Nanobody substitutions against a katanin p80 C-terminal domain

An isoleucine, set on a helix among glutamates and basic residues, marked the middle of the binding site. The target was a katanin p80 subunit C-terminal domain-containing protein from seed plants (Spermatophyta), and the binder was a nanobody. All structures and effects on binding were computed, and none was tested experimentally.

Target sequence: MVVQQMWGRKDVKGLISALEKMSDHAVSADIVGVLIDKSDIITLDLCTCLLPVLTSLLDSKMDRHLGICMEILLKLVKTFGPLIHSTLSAGPSVGIDIQAEQRLERCNLCFIELEKISRSLLSLTRKGGSIAKSALELNLALQGMDKFMQSNMKNHSLD

Starting nanobody: QLQLVESGGGLVQPGGSLRLSCAASGFTFSRFLMAWVRQPHGKGLEYIATIQTDGSRTWYSDSVKGRFTISRDNAKNTLYLQMNSLKPEDTAMYYCARLFIRGGEDRVDYKGQGTQVTVSS

The two are predicted to dock like this:
């Protein structure tokens, strides 16, 4: 089906990049809603460009947008959280491994956005109803990365 | 190609001020944590200040807190360090640095060639 082919990984990345530039919450929510049903096509690479869109979508005044946003965020955190945590924890590998360095950069980019999202969740937890429940569930899922969220602005090592 | 170019160093008297700048290119500046680090002659590198991607949060070492101010202009891809009430102990090579997490710690991913700051009468 033509729509399925447009949702191929390279077509989707281009679409997501366009969403970021447009900053239209209604269009973003519609596209993200489709991605929820096709979450198996979401790679780490796609996650790096999708998370800034989701950060922006959390500013929406529409509960529908917030619900959709938090639903996909929870899927992304459960899917990629362990990989992000293990990648950020790993020390330097022996030799040159370009793919490992690219993964590390992608994980760092994802983590930075998840940290912004984590700070945004505080106001959402006080809204009540399903939005507050979703925000609490997402906050719990993010606890696996608490070590990095508390330490990213402190002096540790310069080697 | 990734570049960080520092400027604004020089010779200054104790109690004086300097403003350092760092021009960044070759990467999406607004998506990275940035820092100033310094190296006094014959000593190791020291973090002095770090700043969040949007400038919303900063950290300062105890040795510079209250005297130095880190800032960024994401539209100009530029990092700044305002240094006031300079002391001889602040004499060092100052580096602009991009940060990321590796091995569970914030680490310098890339730094520039540095700009010398000398505080002397």
């Amino acid at each position: 089906m033509v729509v399925q082919q447009m949702w191929g990984r390279k077509d989707v990345k281009g679409l997501i990049s366009a969403l970021e530039k447009m900053s239209d919450h209604a269009v973003s929510a519609d596209i993200v809603g489709v991605l929820i049903d096709k979450s198996d096509i979401i790679t780490l690479d796609l996650c790096t460009c999708l998370l800034p869109v989701l950060t922006s979508l959390l500013d929406s005044k529409m509960d529908r947008h917030l619900g959709i946003c938090m639903e996909i965020l929870l899927k992304l955190v459960k899917t990629f959280g362990p990989l992000i945590h293990s990648t950020l924890s790993a020390g330097p590998s022996v030799g040159i491994d370009i793919q490992a360095e690219q993964r590390l950069e992608r994980c760092n980019l994802c983590f930075i956005e998840l940290e912004k999202i984590s700070r945004s969740l505080l106001s959402l937890t006080r809204k009540g109803g399903s939005i507050a429940k979703s925000a609490l569930e997402l906050n719990l899922a993010l606890q696996g990365m608490d070590k990095f969220m508390q330490s990213n602005m402190k002096n540790h090592s310069l080697d | 190609q990734l570049q960080l170019v520092e400027s604004g160093g020089g010779l200054v008297q104790p109690g004086g001020s300097l403003r350092l700048s760092c021009a960044a290119s070759g990467f999406t500046f607004s998506r990275f944590l940035m820092a100033w680090v310094r190296q006094p002659h014959g000593k190791g590198l020291e973090y002095i200040a770090t700043i969040q991607t949007d400038g919303s949060r900063t950290w300062y070492s105890d040795s510079v807190k209250g005297r130095f101010t880190i800032s960024r202009d994401n539209a100009k891809n530029t990092l700044y360090l305002q240094m006031n009430s300079l002391k001889p102990e602040d004499t060092a090579m100052y580096y602009c640095a991009r940060l990321f997490i590796r091995g569970g710690e914030d680490r310098v991913d890339y730094k520039g060639q540095g700009t010398q700051v000398t505080v002397s009468s």

Numbering runs sequentially along each chain rather than by an antibody scheme, and residues belong to the nanobody unless assigned to the target. Each round was built on and compared with the template, the best design up to that point.

Round 1. G103L replaced a glycine whose backbone hydrogen-bonded to the backbones of target L88 and A90. Predicted affinity decreased sharply. The variant could not be placed reliably on the target, so a disturbance of those bonds by leucine was only a possible explanation.

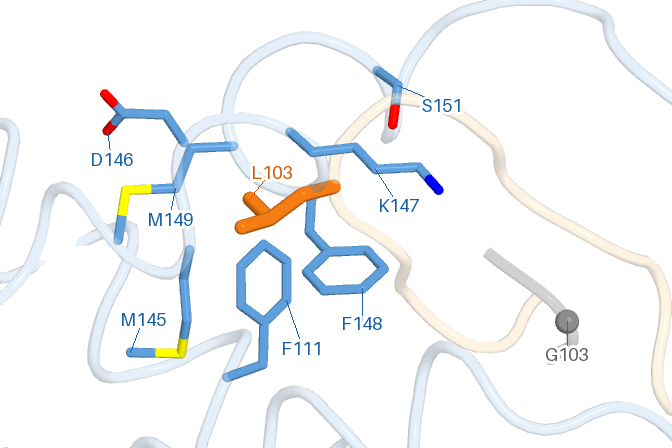
G103L on the template's pose, with the old residue gray, the new one orange, and target residues including F111 and F148 blue. The close-ups each come from a single predicted structure, whose polar contacts are dashed; only those that persist from model to model count as bonds in the text.

Round 2. R31T and L33I were made together. R31 had hydrogen-bonded to the backbone of target T48 and rested against target P52 and L109, while L33 touched target I112. The pair came out far behind in the prediction. No dependable complex emerged, and the two effects could not be separated.

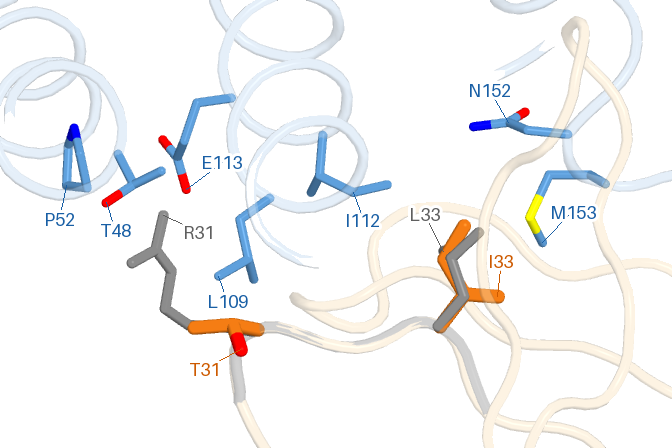
R31T and L33I on the template's pose, near target T48, P52, L109 and I112.

Round 3. F100L exchanged an aromatic ring, which lay against target L104 and N108, for a smaller aliphatic group. The variant ranked higher and became the template. L100 kept only the contact with target N108, but F32 now touched target E105, and R98 formed a salt bridge with that glutamate. Removing the ring probably let these neighbors settle closer to the helix.

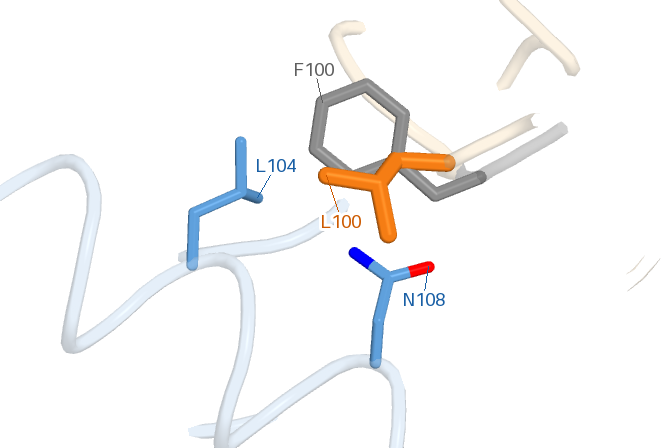
F100L beside target L104 and N108.

Round 4. R31L was combined with W59Q. In the new template, R31 bonded to the backbones of both target T48 and L109, and W59 leaned on target H156. The calculation strongly disfavored the combination. Its binding mode was uncertain, and losing either the arginine's hydrogen bonds or the tryptophan's broad surface could have been responsible.

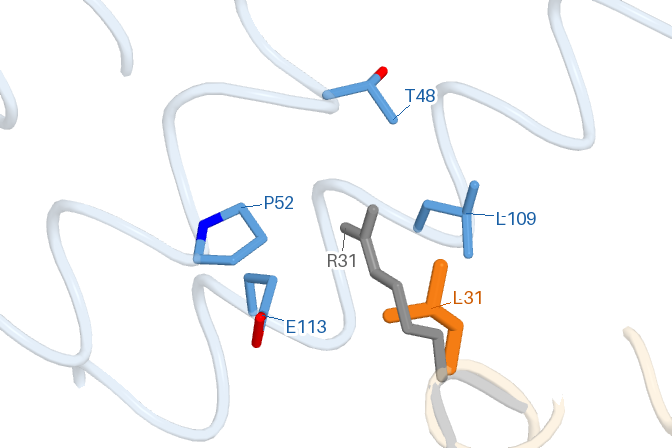
R31L on the template's pose, near target T48, P52 and L109.

Round 5. R31T alone shortened the side chain that reached target T48, P52 and L109. It ranked far lower, with no trustworthy placement. This substitution therefore did not need L33I to cause a large loss, plausibly because threonine could not span the distance to the backbone carbonyls.

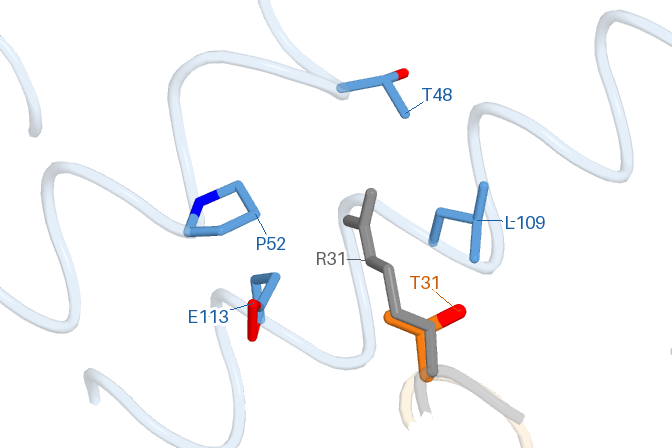
R31T overlaid on the template, with target T48, P52 and L109.

Round 6. R102N removed an arginine that formed a salt bridge with target E101 and lay along target G91, P92 and L104. A large decrease in predicted affinity followed. The model offered no reliable geometry, but a short, neutral amide would be expected to give up both the charge pairing and much of the packing.

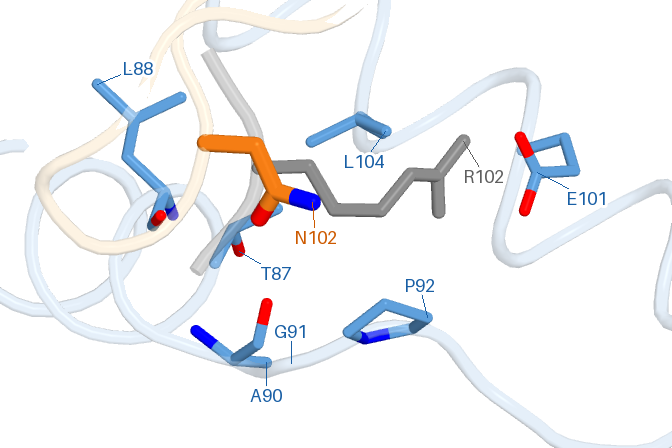
R102N on the template's pose, near target P92, E101 and L104.

Round 7. G103S and E105S introduced two serines. G103 had bonded to the backbones of target L88 and A90, while the nanobody's E105 touched target N155 and hydrogen-bonded to target S157. This variant fell far behind in the prediction. Without a credible complex, the loss could not be assigned to either serine.

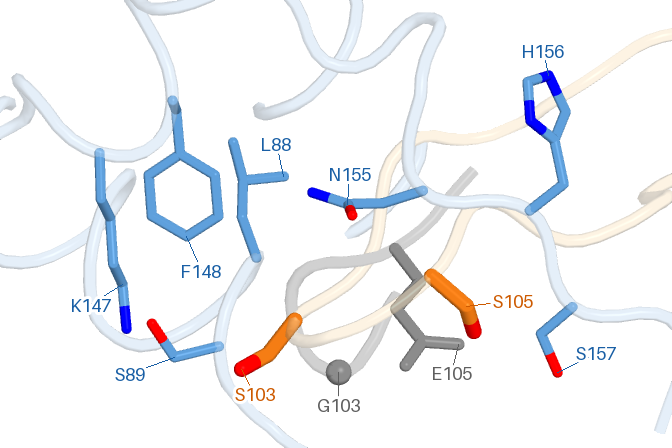
G103S and E105S on the template's pose, near target L88, N155 and S157.

Round 8. R31I came with G104M, altering the arginine bonded to target T48 and L109 and a glycine whose backbone bonded to that of target L88. The design ranked much lower, and its position on the target was unresolved. Isoleucine's lack of side-chain hydrogen bonds may have mattered, as may crowding by methionine.

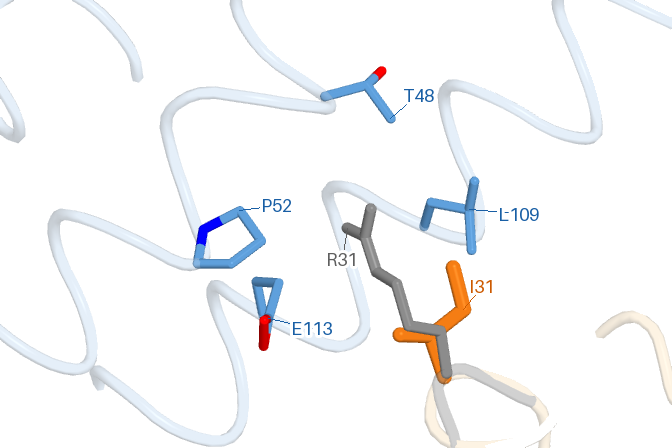
R31I overlaid on the template, with target T48, P52 and L109.

Round 9. R31V put a small hydrophobic residue where arginine had met target T48, P52 and L109. It was heavily disfavored by the calculation, which settled on no convincing arrangement. Nonpolar surface alone apparently could not replace arginine's reach and hydrogen bond donors.

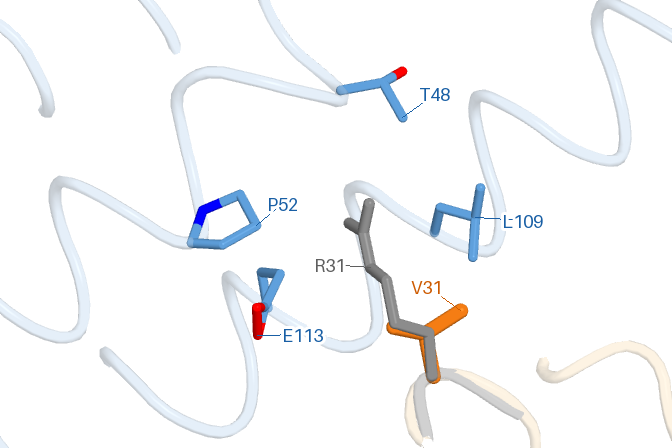
R31V on the template's pose, near target T48, P52 and L109.

Round 10. Q52R and D106T were paired. Q52 had hydrogen-bonded to target E115, while D106 touched target N152 and made backbone bonds with target N155 and S157. Predicted affinity was essentially unchanged, and the template stayed. R52 formed a salt bridge with target E115 but approached the positive target R119, which may have offset the benefit. T106 rested against target M153 in place of the aspartate's partners.

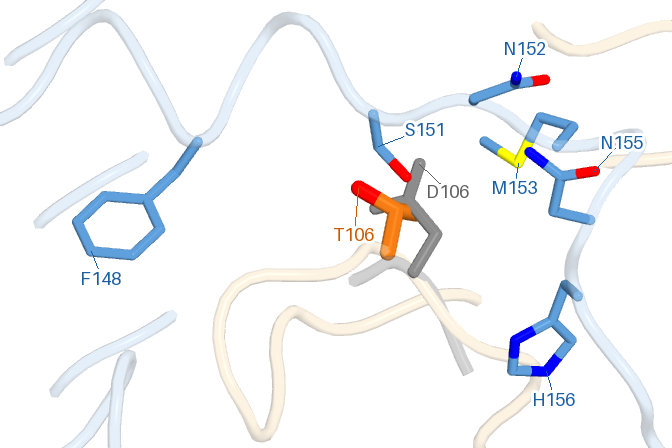
D106T among target N152, M153 and N155.

Round 11. F32Y added a hydroxyl to the ring lying against target E105 and L109, and T53S took a methyl from a residue touching target I112. The pair came out ahead in the prediction and was carried forward. Y32 kept its packing and gained a hydrogen bond to target E105, whereas S53 only grazed target I112 and K116. Nearby, D54 met target K116 and S56 bonded to target R119. The tyrosine's new bond was a plausible contributor, but neither substitution was tested alone.

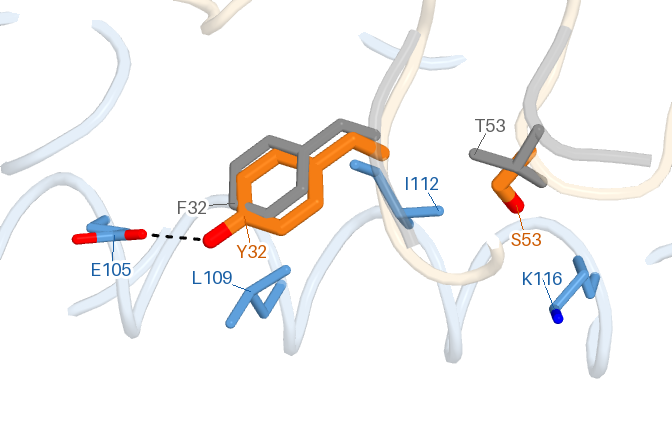
F32Y and T53S with target E105, L109, I112 and K116.

Round 12. S56W placed a large ring where serine had hydrogen-bonded to target R119. The variant ranked about level with the template and was not adopted. W56 lay against target R119, while R57 lost both its salt bridge to target E115 and its unfavorable proximity to that target arginine. Gains and losses may have balanced.

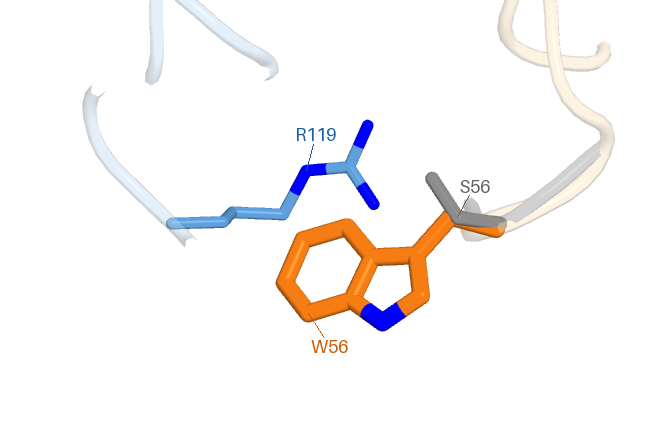
S56W beside target R119.

Round 13. R31N replaced an arginine that by now formed a salt bridge with target E113, besides contacting target T48, P52 and L109. Predicted affinity decreased steeply. N31 retained only packing against target L109, suggesting that polarity was insufficient without length and positive charge.

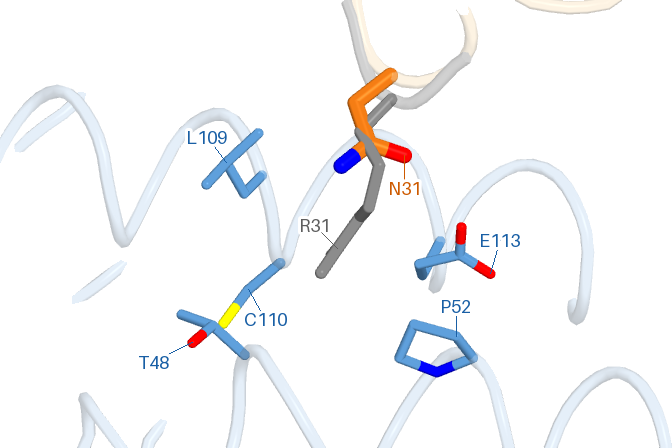
R31N with target T48, P52, L109 and E113.

Round 14. L100T made the residue resting on target N108 smaller and polar. The calculation disfavored it by a wide margin. T100 hydrogen-bonded to target N108, and contacts appeared with target N155 and S157. However, target E105 lost its salt bridge with R98 and its packing with Y32, and R102 left target P92. Leucine probably supported the surrounding contacts better than either threonine or the bulkier phenylalanine.

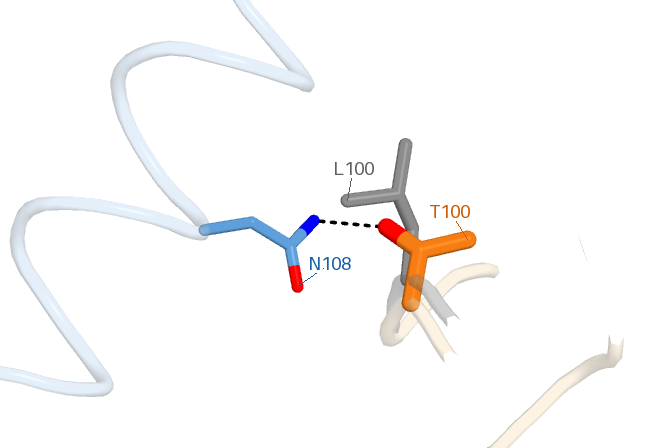
L100T beside target N108.

Round 15. D106I substituted a hydrophobic side chain for an aspartate that touched target N152 and H156 and made a backbone bond with target S157. Predicted affinity increased, making this the template. I106 lay against target N152 and M153, L33 reached target M149, and Q52 gained a bond to the backbone of target I112 and contact with target K116. The salt bridge from D54 to target R119 was lost, as was the contact of R102 with target P92. A nonpolar residue likely suited this methionine-bearing surface better than a carboxylate.

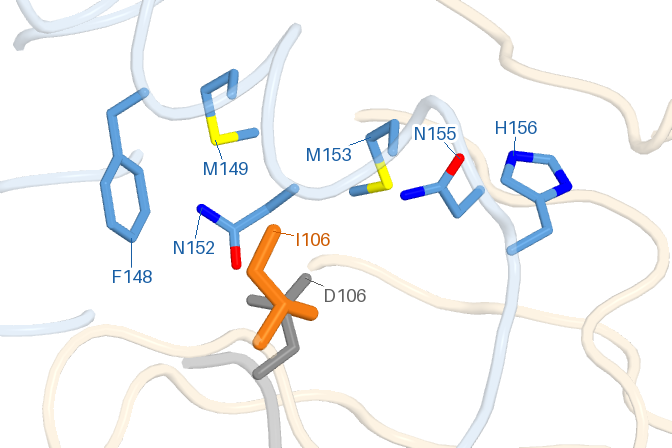
D106I among target M149, N152 and M153.

Round 16. T50K and G103Q changed a threonine touching target M153 and the glycine bonded to target L88 and A90. The calculation showed no clear preference, so the template was retained. K50 added a bond to the backbone of target M153. Q103 kept the backbone bond to target L88, lost that to target A90, and touched target G91 and P92. W59 met target K154, but Q52 and S53 lost contacts around target I112 and K116. Glycine was thus replaceable at 103 in this setting, perhaps because new contacts compensated.

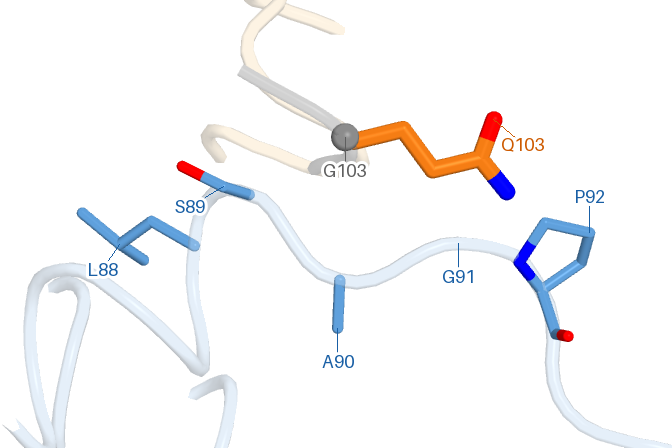
G103Q beside target L88, A90, G91 and P92.

Round 17. R31T was made on the updated template, where arginine still engaged target T48, P52, L109 and E113. It ranked lower, though less severely than in round 5. T31 only brushed target L109 and I112, and V37 lost contact with target L158. The rest of the revised interface may have cushioned the loss of arginine.

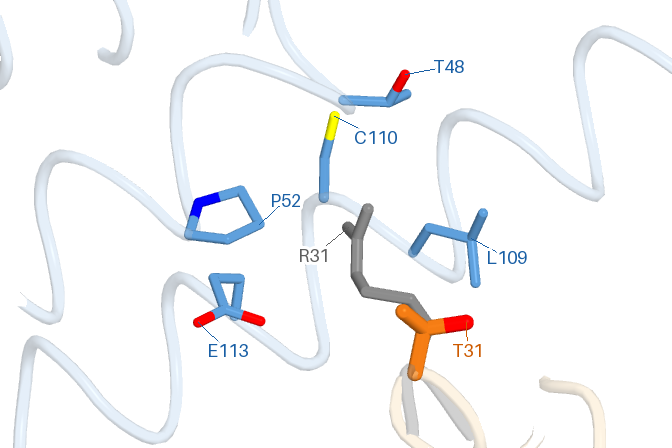
R31T with target T48, P52, L109 and E113.

The best design was the template from round 15, carrying F32Y, T53S, F100L and D106I. It ranked far higher than the start, and its interface was modeled with confidence.

Final nanobody: QLQLVESGGGLVQPGGSLRLSCAASGFTFSRYLMAWVRQPHGKGLEYIATIQSDGSRTWYSDSVKGRFTISRDNAKNTLYLQMNSLKPEDTAMYYCARLLIRGGEIRVDYKGQGTQVTVSS

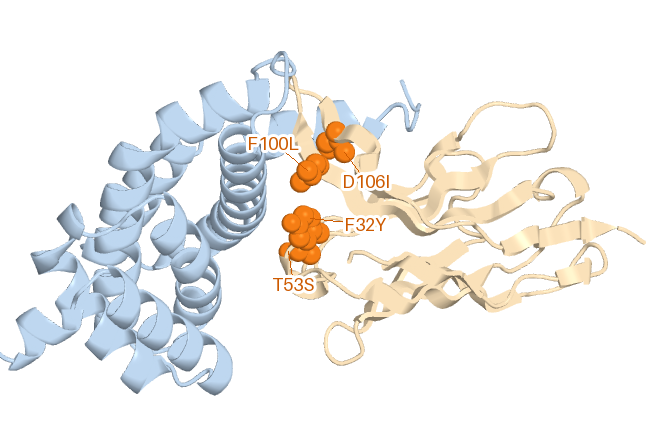
The final complex, with the target pale blue, the nanobody pale orange and side chains differing from the start as orange spheres.

The predictions favored arginine at 31, reaching the backbones of target T48 and L109 and the charge of target E113, and arginine at 102, paired with target E101. They preferred a midsized aliphatic residue at 100 against target N108, and isoleucine at 106 beside target M153. Tyrosine at 32, bonded to target E105, was favored together with serine at 53. I101 against target L88, F111 and F148, L33 against target I112, and W59 against target M149 and M153 supplied hydrophobic packing, although none was varied alone.

The calculations argued against shorter, neutral residues at 31, asparagine at 102 and threonine at 100, and saw no net benefit in tryptophan at 56. Glycines at 103 and 104 remained the safest predicted choice for backbone pairing around target L88, with glutamine at 103 tolerated alongside T50K.